The target is an orphan protein from Gammaproteobacteria.

Target sequence: MIFKDKCIKLGLPEPQSYHNQANYVKYLLLQGLTFNTRKARFVGIHNLHSLISKLKRKGLPIETRHGAVWCPFTNTTPPQAVDIISMTPENLAEYQSKKSREEN

Starting minibinder sequence: NSRPARYLLRFLDALKRGGDRVDTYEPEEIADMFLNFVRNELGVNLSEREERRYRRFVEAFGRYYQRYAHLFGYDARRVVRAFIRTL

Folding the sequences together gives this model.
């Protein structure tokens, strides 16, 4: 379940009725947005690492790094590093283009 | 038009309104989102057999879209009509 009100509170797009957690995360990345484990937990996504692995296996060119991020639960920036994900502008543009129509 | 084809058209309208694009998703992802749309937006409970049938239909559409959408200027409704005629 994704908490729509908490997405809005973070300035994230509202999830659509057809989104599951993986599709919603993909949607955020396709919008050029950065996401992280602390924001994920706040909106009800407790398995971001697993979702990232799944999306990468399906060919989404996700950049992952570790770092300290603001925590929406505490309104602080804890020192413990978490996963931070995005797509570079170059990888986003390439992914969104149609490279081939002859896929079998 | 069959029932899953009517639902597919409504789903594609919802994708457009949501700012999602068919061509950025794999066929299996399109099918996952479609089934969620049917259950959550349309409020339709599908039997396990119906769900499998709808999934096969939408995955086939997703593959057709990848191969032929360029012929229709990526107009999803036109692609659906062409896809239906192949069945």
């Amino acid at each position: 379940m994704i908490f729509k009100d908490k997405c809005i509170k973070l300035g994230l797009p509202e999830p659509q009725s057809y989104h599951n957690q993986a599709n919603y995360v993909k949607y955020l990345l396709l919008q050029g947005l950065t996401f992280n484990t602390r924001k994920a937990r706040f909106v009800g996504i407790h398995n971001l690492h697993s979702l990232i692995s799944k999306l990468k296996r399906k060919g989404l060119p996700i950049e992952t790094r570790h770092g300290a991020v603001w925590c929406p639960f505490t309104n602080t920036t804890p020192p413990q590093a978490v996963d931070i994900i995005s797509m570079t502008p170059e990888n986003l543009a390439e992914y969104q283009s149609k490279k081939s129509r002859e896929e079998n | 038009n069959s029932r899953p084809a009517r639902y597919l058209l409504r789903f594609l309208d919802a994708l457009k309104r949501g700012g999602d694009r068919v061509d950025t998703y794999e066929p299996e992802e399109i099918a996952d989102m479609f089934l969620n749309f049917v259950r959550n937006e349309l409020g339709v409970n599908l039997s396990e057999r119906e769900e499998r049938r709808y999934r096969r239909f939408v995955e086939a559409f997703g593959r057709y879209y990848q191969r032929y959408a360029h012929l229709f200027g990526y107009d999803a409704r036109r692609v659906v009509r062409a896809f239906i005629r192949t069945l």

All structures and binding effects described here come from computation rather than measurement.

## Step 1: Thr24 to Asp

Q: The binder's loop residue Thr24 hydrogen-bonds through its backbone to the target's Lys26 and Tyr95. In which direction does Thr24 to Asp push predicted binding?

A: Upward. Asp24 keeps those bonds, rests against target Leu30 and hydrogen-bonds to target Gln96, additions that may explain the gain. This variant becomes the parent sequence, the best design so far and the basis for further edits.

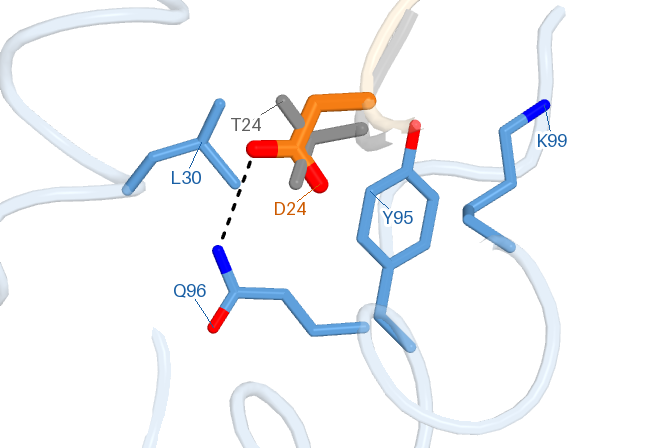
Thr24 to Asp, with the old side chain gray, the new one orange, and target Leu30, Tyr95, Gln96 and Lys99 blue. Dashes in these pictures mark polar contacts in a single prediction; some don't hold up in repeat predictions, and the text doesn't count them.

## Step 2: Tyr74 to Arg

Q: Tyr74, in a binder loop, hydrogen-bonds to the target's Asn104 and Ser100 backbone. Tyr74 to Arg: keep or toss?

A: Either. Predicted binding is about the same, so the parent sequence stands. Arg74 holds on to Ser100 and trades the Asn104 bond for a salt bridge with target Glu103, apparently an even exchange.

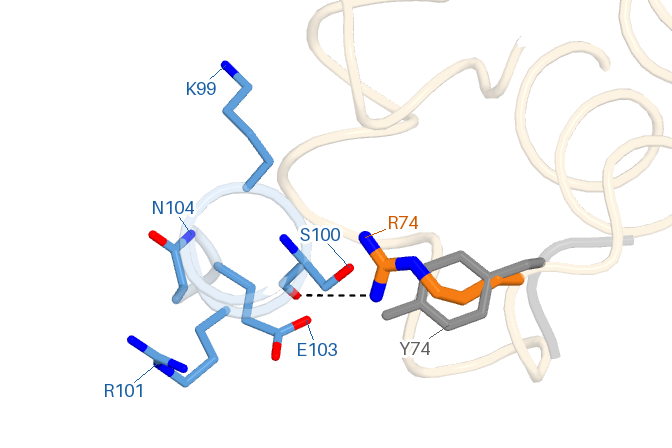
Tyr74 to Arg beside target Ser100, Glu103 and Asn104.

## Step 3: Asp23 to Pro

Q: The binder's loop residue Asp23 lies against target Lys99. Is Asp23 to Pro a neutral change for modelled binding?

A: No, it's beneficial, and it joins the parent sequence. Pro23 touches target Ser100 as well as Lys99. Proline restricts backbone motion, so it may also steady the loop in a shape that suits the target.

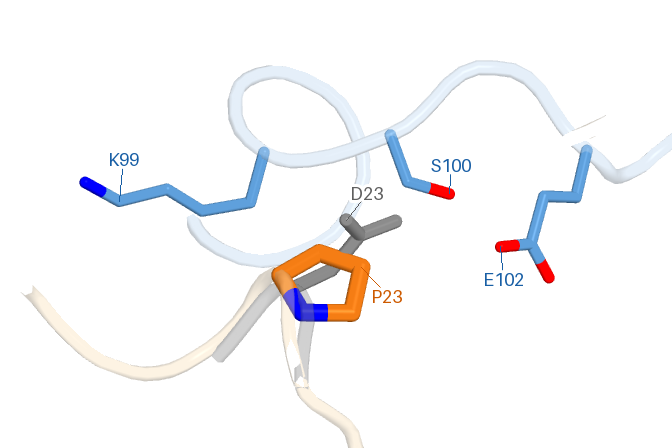
Asp23 to Pro near target Lys99, Ser100 and Glu102.

## Step 4: Glu29 to Tyr

Q: Glu29, on the binder's second helix, forms a salt bridge with target Lys26. Relative to the parent sequence, is the Glu29 to Tyr variant predicted to bind more tightly or more loosely?

A: Far more loosely, so Glu29 stays. Tyr29 meets target Lys54 instead, while binder Pro23 loses its contacts and binder Asp24 its bond to target Gln96. An uncharged ring cannot replace the salt bridge, and its bulk probably disturbs the nearby loop.

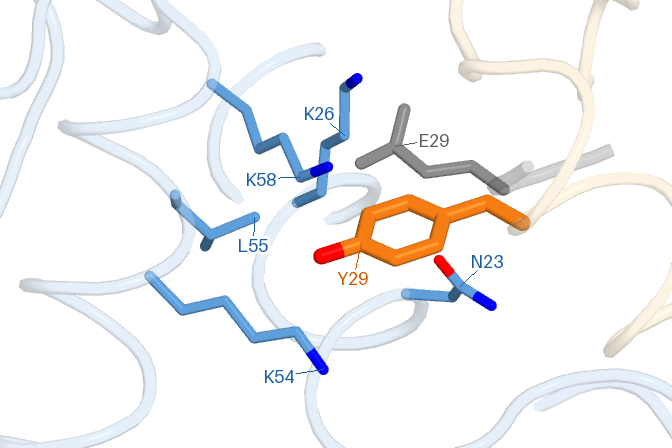
Glu29 to Tyr among target Lys26, Lys54 and Lys58.

## Step 5: Asp24 to Leu

Q: Besides its backbone bonds, binder Asp24 touches target Leu30 and Gln96, hydrogen-bonding to the latter. Should Asp24 to Leu be avoided here?

A: Yes, predicted binding drops, and the edit is set aside. Leu24 preserves the backbone bonds and packing, but its hydrocarbon side chain cannot hydrogen-bond to Gln96. Binder Pro23 also parts from target Lys99, and binder Tyr74 from target Ser100. The cost may come from these losses together.

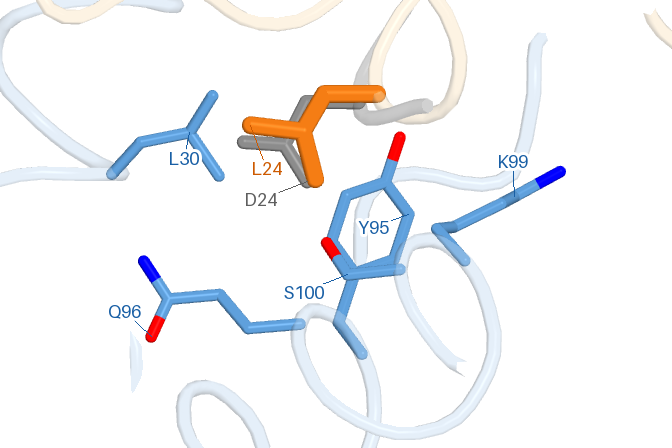
Asp24 to Leu with target Leu30, Tyr95 and Gln96.

## Step 6: Arg21 to Glu and Asn40 to Thr

Q: The binder's loop residue Arg21 hydrogen-bonds to target Ser100. Its second-helix Asn40 touches target Ser17 and bonds to that residue's backbone. Which way do Arg21 to Glu and Asn40 to Thr together push predicted binding?

A: Downward, so neither is kept. Glu21 makes no lasting target contact, Thr40 retains the hydrogen bond without the packing, and binder Pro23 loses target Lys99. Replacing the long, positive arginine is a plausible cause, but the paired edits cannot be judged separately.

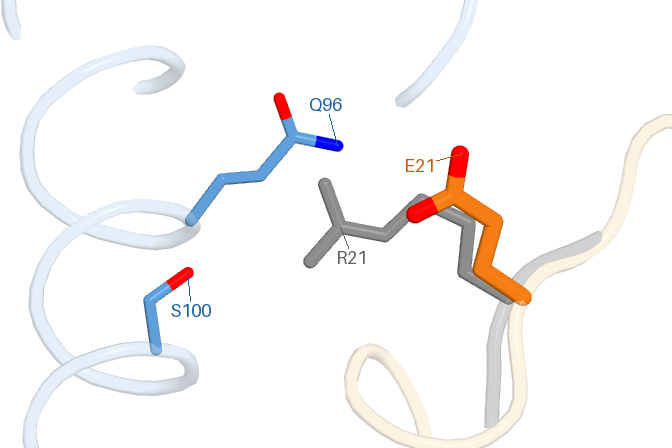
Arg21 to Glu near target Gln96 and Ser100.

## Step 7: Glu41 to Gly

Q: Glu41, on the binder's second helix, touches and hydrogen-bonds to target Ser17. Glu41 to Gly: keep or toss?

A: Either. Computed binding hardly moves, and the parent sequence retains Glu41. Glycine only grazes Ser17, and some distant loop contacts shift. The glutamate's hydrogen bond seems to be worth little, as is common when water can supply a substitute.

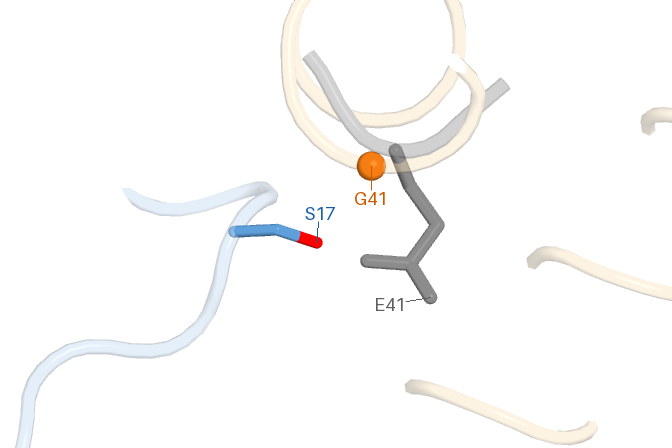
Glu41 to Gly beside target Ser17.

## Step 8: Leu15 to Trp

Q: Leu15, on the binder's first helix, sits against target Tyr18. Is Leu15 to Trp neutral as far as predicted binding goes?

A: No, it's strongly detrimental and is discarded. Trp15 scarcely meets Tyr18, and binder Ala14 and Asp20 lose their contacts with it. New packing by binder Tyr25 and Phe37 does not compensate. Tryptophan is probably too bulky for the cluster surrounding the target's ring.

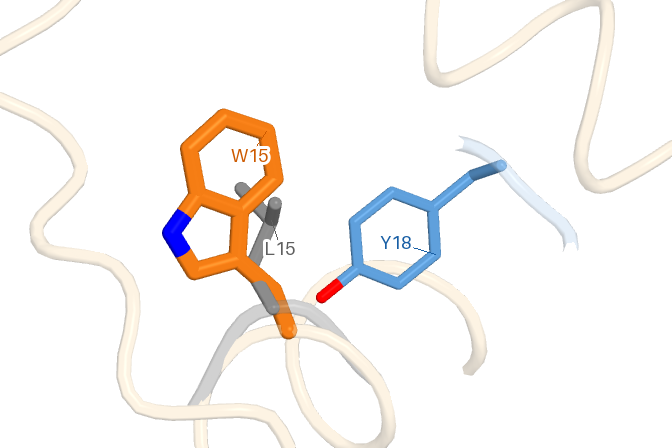
Leu15 to Trp beside target Tyr18.

## Step 9: Tyr65 to Gln

Q: Tyr65, on the binder's third helix, has no consistent contact with the target. Is the Tyr65 to Gln variant expected to be a tighter or a looser binder?

A: Neither; predicted affinity roughly matches the parent sequence, which is retained. Gln65 also stays out of contact, so the interface likely has little stake in this side chain.

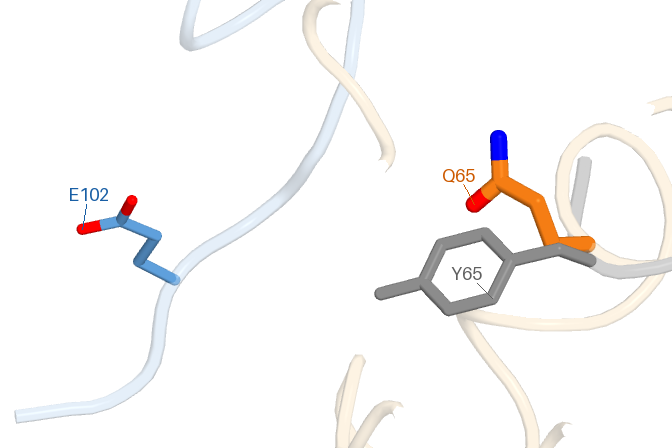
Tyr65 to Gln, shown with target Glu102.

## Step 10: Tyr74 to Trp

Q: In the current parent sequence, binder Tyr74 lies along target Ser100, Arg101 and Glu102 and hydrogen-bonds to the Arg101 backbone. Should Tyr74 to Trp be avoided?

A: Not necessarily; it's predicted to be neutral, though it is not carried forward. Trp74 covers the same residues without the hydrogen bond. Since arginine is tolerated too, no particular bond from this position appears essential.

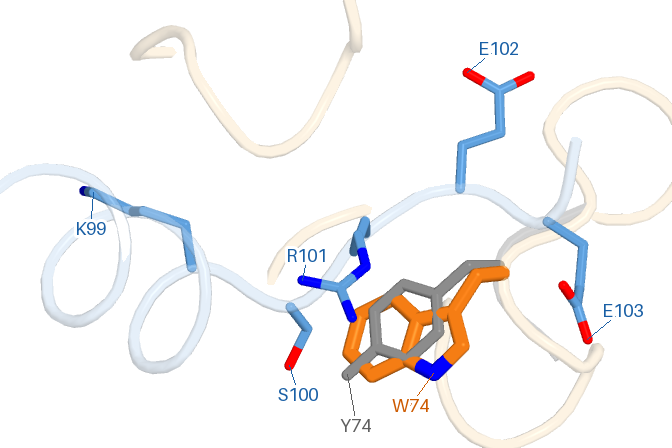
Tyr74 to Trp alongside target Ser100, Arg101 and Glu102.

## Step 11: Leu15 to Trp and Pro23 to Tyr

Q: Binder Leu15 contacts target Tyr18, and binder Pro23 contacts target Lys99 and Ser100. In which direction do Leu15 to Trp and Pro23 to Tyr push modelled binding?

A: Steeply downward, and both are dropped. Tyr23 adds hydrogen bonds to the Lys99 and Ser100 backbone and reaches target Glu103. Trp15 does lie against Tyr18 here, but binder Ala14 and Asp20 again lose hold of it. Step 8 suggests that tryptophan alone could explain the fall, leaving the effect of Tyr23 unknown.

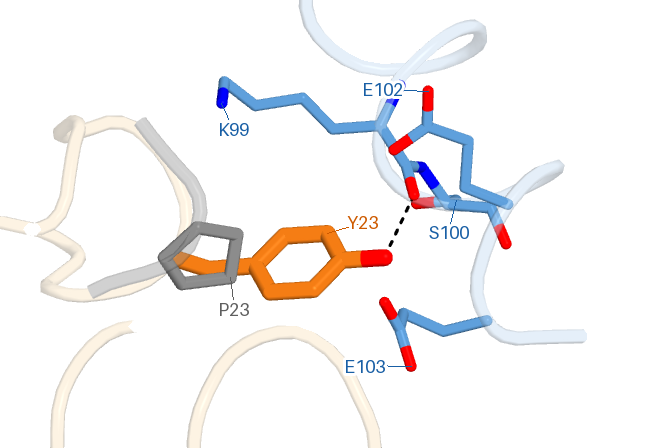
Pro23 to Tyr near target Lys99, Ser100 and Glu103.

## Step 12: Phe37 to Ile

Q: Phe37, on the binder's second helix, only brushes target Ser17 and Tyr18. Phe37 to Ile: keep or toss?

A: Toss; predicted binding worsens. Ile37 settles against Tyr18, but binder Phe11 loses that same residue, and binder Tyr74 loses target Ser100. A flat aromatic ring may support the neighbouring side chains better than branched isoleucine does.

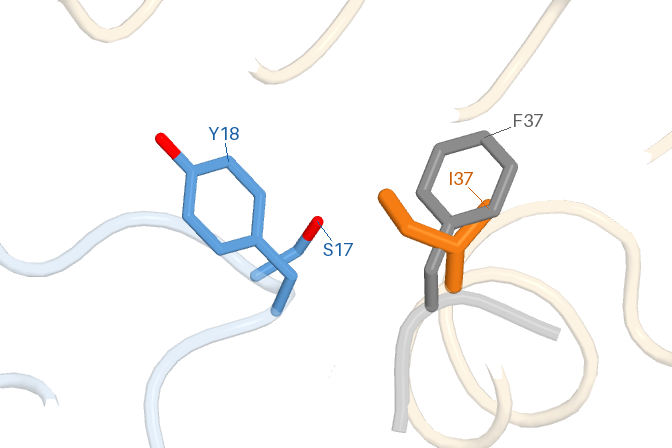
Phe37 to Ile beside target Ser17 and Tyr18.

## Step 13: Asp20 to Val and Glu28 to Asp

Q: The binder's loop residue Asp20 hydrogen-bonds to target Tyr18 and His19 and touches target Tyr18 and Tyr27. Glu28, on the binder's second helix, forms a salt bridge with target Lys58. Are Asp20 to Val and Glu28 to Asp together neutral for predicted binding?

A: No, they're beneficial, and both enter the parent sequence. Val20 gives up the hydrogen bonds but still meets both tyrosines, while Asp28 preserves the salt bridge. Binder Arg21, Asp24 and Tyr25 gain packing, although binder Asn36 loses its bond to the Tyr18 backbone. A nonpolar side chain may suit the aromatic rings better than a charge does, but neither edit can take sole credit.

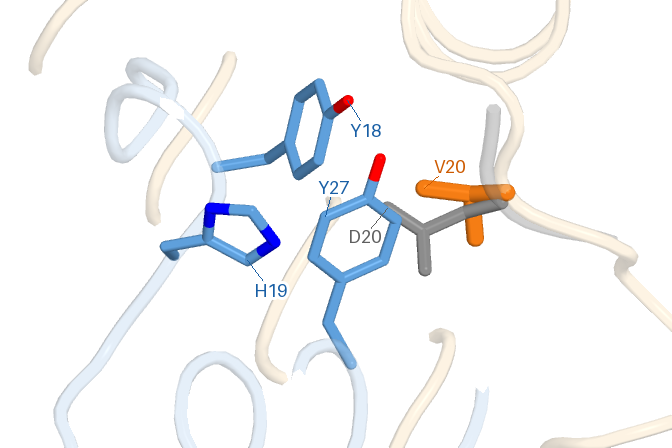
Asp20 to Val among target Tyr18, His19 and Tyr27.

## Step 14: Gly73 to Ser

Q: Gly73, in a binder loop, makes no persistent target contact. Is the Gly73 to Ser variant modelled as a tighter or a looser binder?

A: Neither; computed affinity is about level, and the parent sequence is unchanged. Ser73 finds no regular partner on the target either, which probably explains the indifference.

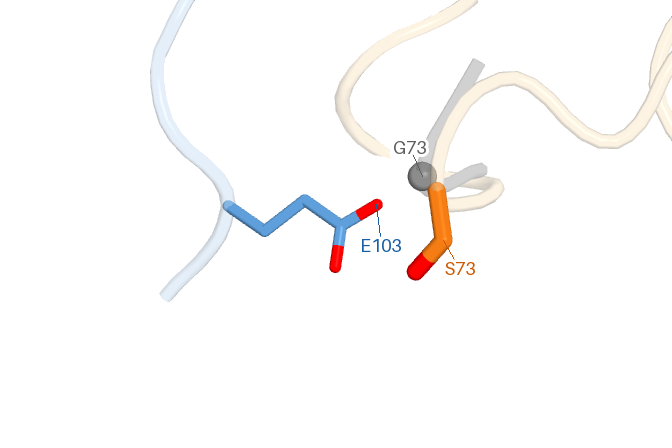
Gly73 to Ser, shown with target Glu103.

## Step 15: Leu15 to Tyr and Gly18 to Ser

Q: On the binder's first helix, Leu15 touches target Tyr18, and the Gly18 backbone hydrogen-bonds to target Tyr27. Should Leu15 to Tyr with Gly18 to Ser be avoided?

A: Yes, predicted binding drops sharply, and the pair is rejected. Binder Ser18 keeps the backbone bond, touches target Gln16 and hydrogen-bonds to target Tyr18. Yet Tyr15 hardly contacts that tyrosine, and binder Ala14 and Val20 separate from it. The resemblance to Leu15 to Trp suggests crowding by a large ring, though serine may contribute.

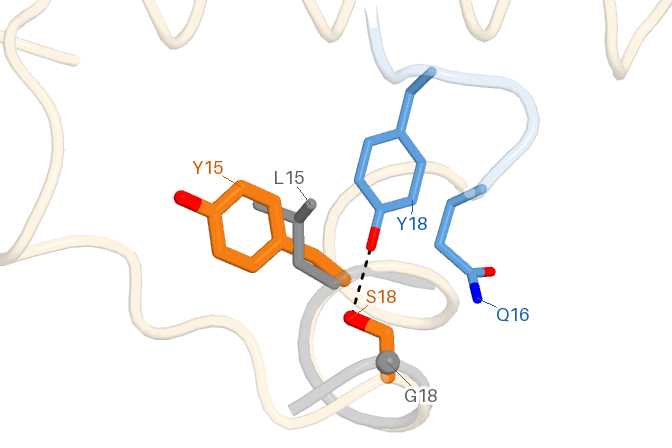
Gly18 to Ser and Leu15 to Tyr near target Gln16 and Tyr18.

## Step 16: Asn40 to Ser

Q: Binder Asn40 rests against target Ser17 and hydrogen-bonds to its backbone. Where does Asn40 to Ser push predicted binding?

A: Nowhere much, so Asn40 stays. Ser40 keeps the bond and sheds the packing, suggesting that a small polar residue suffices. This hints that Arg21 to Glu causes the loss in step 6, although threonine need not behave like serine.

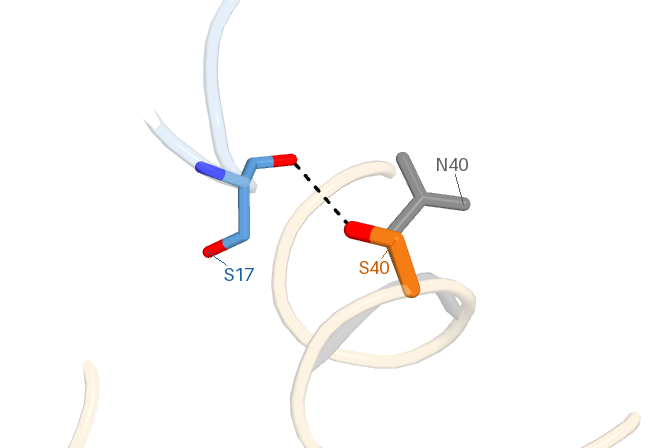
Asn40 to Ser beside target Ser17.

## Step 17: Asp24 to Leu

Q: Binder Asp24 now touches target Leu30, Tyr95 and Gln96, with its backbone bonds and Gln96 hydrogen bond intact. Asp24 to Leu on this parent sequence: keep or toss?

A: Either. Predicted binding is essentially unaffected this time, and Asp24 remains. Leu24 keeps the backbone bonds and again lacks the Gln96 bond, while binder Arg21 and Pro23 lose contacts. However, its packing includes target Tyr95 and Lys99, unlike in step 5, which may offset the losses. An edit's effect can depend on the surrounding sequence.

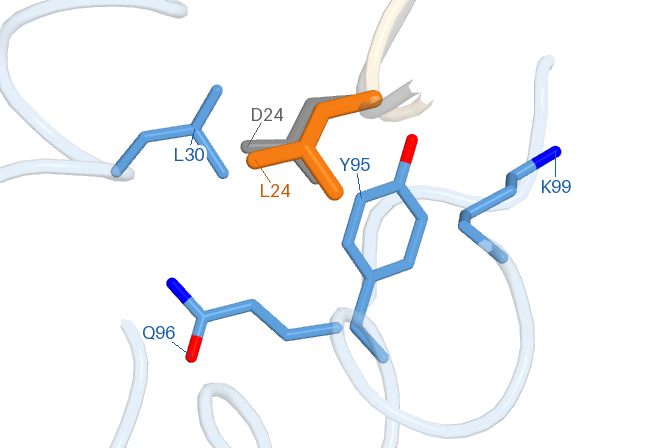
Asp24 to Leu with target Leu30, Tyr95, Gln96 and Lys99.

## Step 18: Phe37 to Tyr

Q: Binder Phe37 now lies against target Tyr18. Is Phe37 to Tyr a neutral change for computed binding?

A: Yes, neutral, and the parent sequence stands. Tyr37 maintains the contact, though binder Ala14 slips away from Tyr18. Set beside the isoleucine result, this suggests that the aromatic ring matters and an added hydroxyl does not.

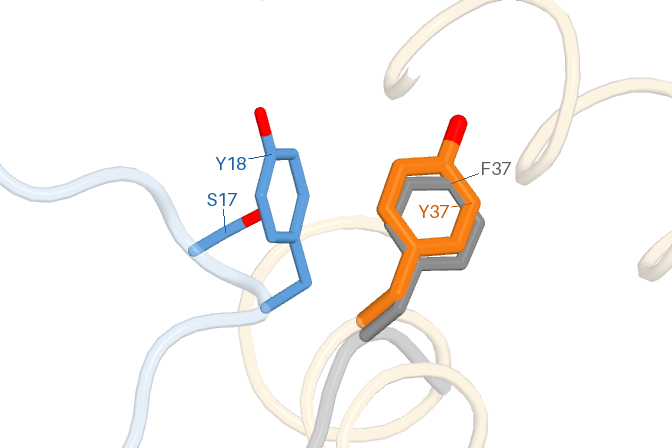
Phe37 to Tyr beside target Ser17 and Tyr18.

## What the predictions favor

The best design is the parent sequence from step 13, carrying Asp20 to Val, Asp23 to Pro, Thr24 to Asp and Glu28 to Asp. It is predicted to bind far better than the start, and its interface is modelled with confidence.

Final sequence: NSRPARYLLRFLDALKRGGVRVPDYEPDEIADMFLNFVRNELGVNLSEREERRYRRFVEAFGRYYQRYAHLFGYDARRVVRAFIRTL

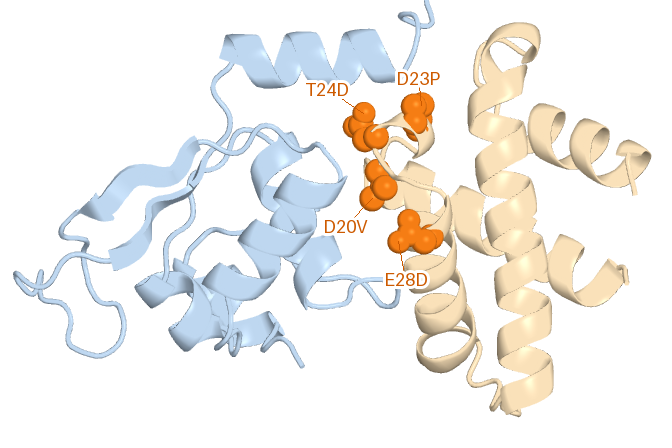
The final complex, with the target pale blue, the binder pale orange and side chains that differ from the start as orange spheres.

The predictions favor a snug, largely nonpolar cradle for target Tyr18, built from binder Phe11, Ala14, Leu15, Val20, Met33, Asn36 and Phe37. Within it, they prefer leucine to a large ring at position 15, and an aromatic residue to isoleucine at 37. Valine at 20 is supported only in combination with Asp28.

They also favor acidic side chains facing the target's lysines, with binder Glu29 paired to Lys26 and binder Asp28 to Lys58. The preceding binder loop does well with proline at 23 and aspartate at 24, although aspartate's advantage over leucine depends on context, and Arg21 is prudent to keep. Binder positions 41, 65, 73 and 74 tolerate the substitutions tried, and 40 accepts serine.

Above all, the predictions argue against trading away the salt bridge at binder position 29 or crowding target Tyr18 from position 15, even when new contacts appear elsewhere.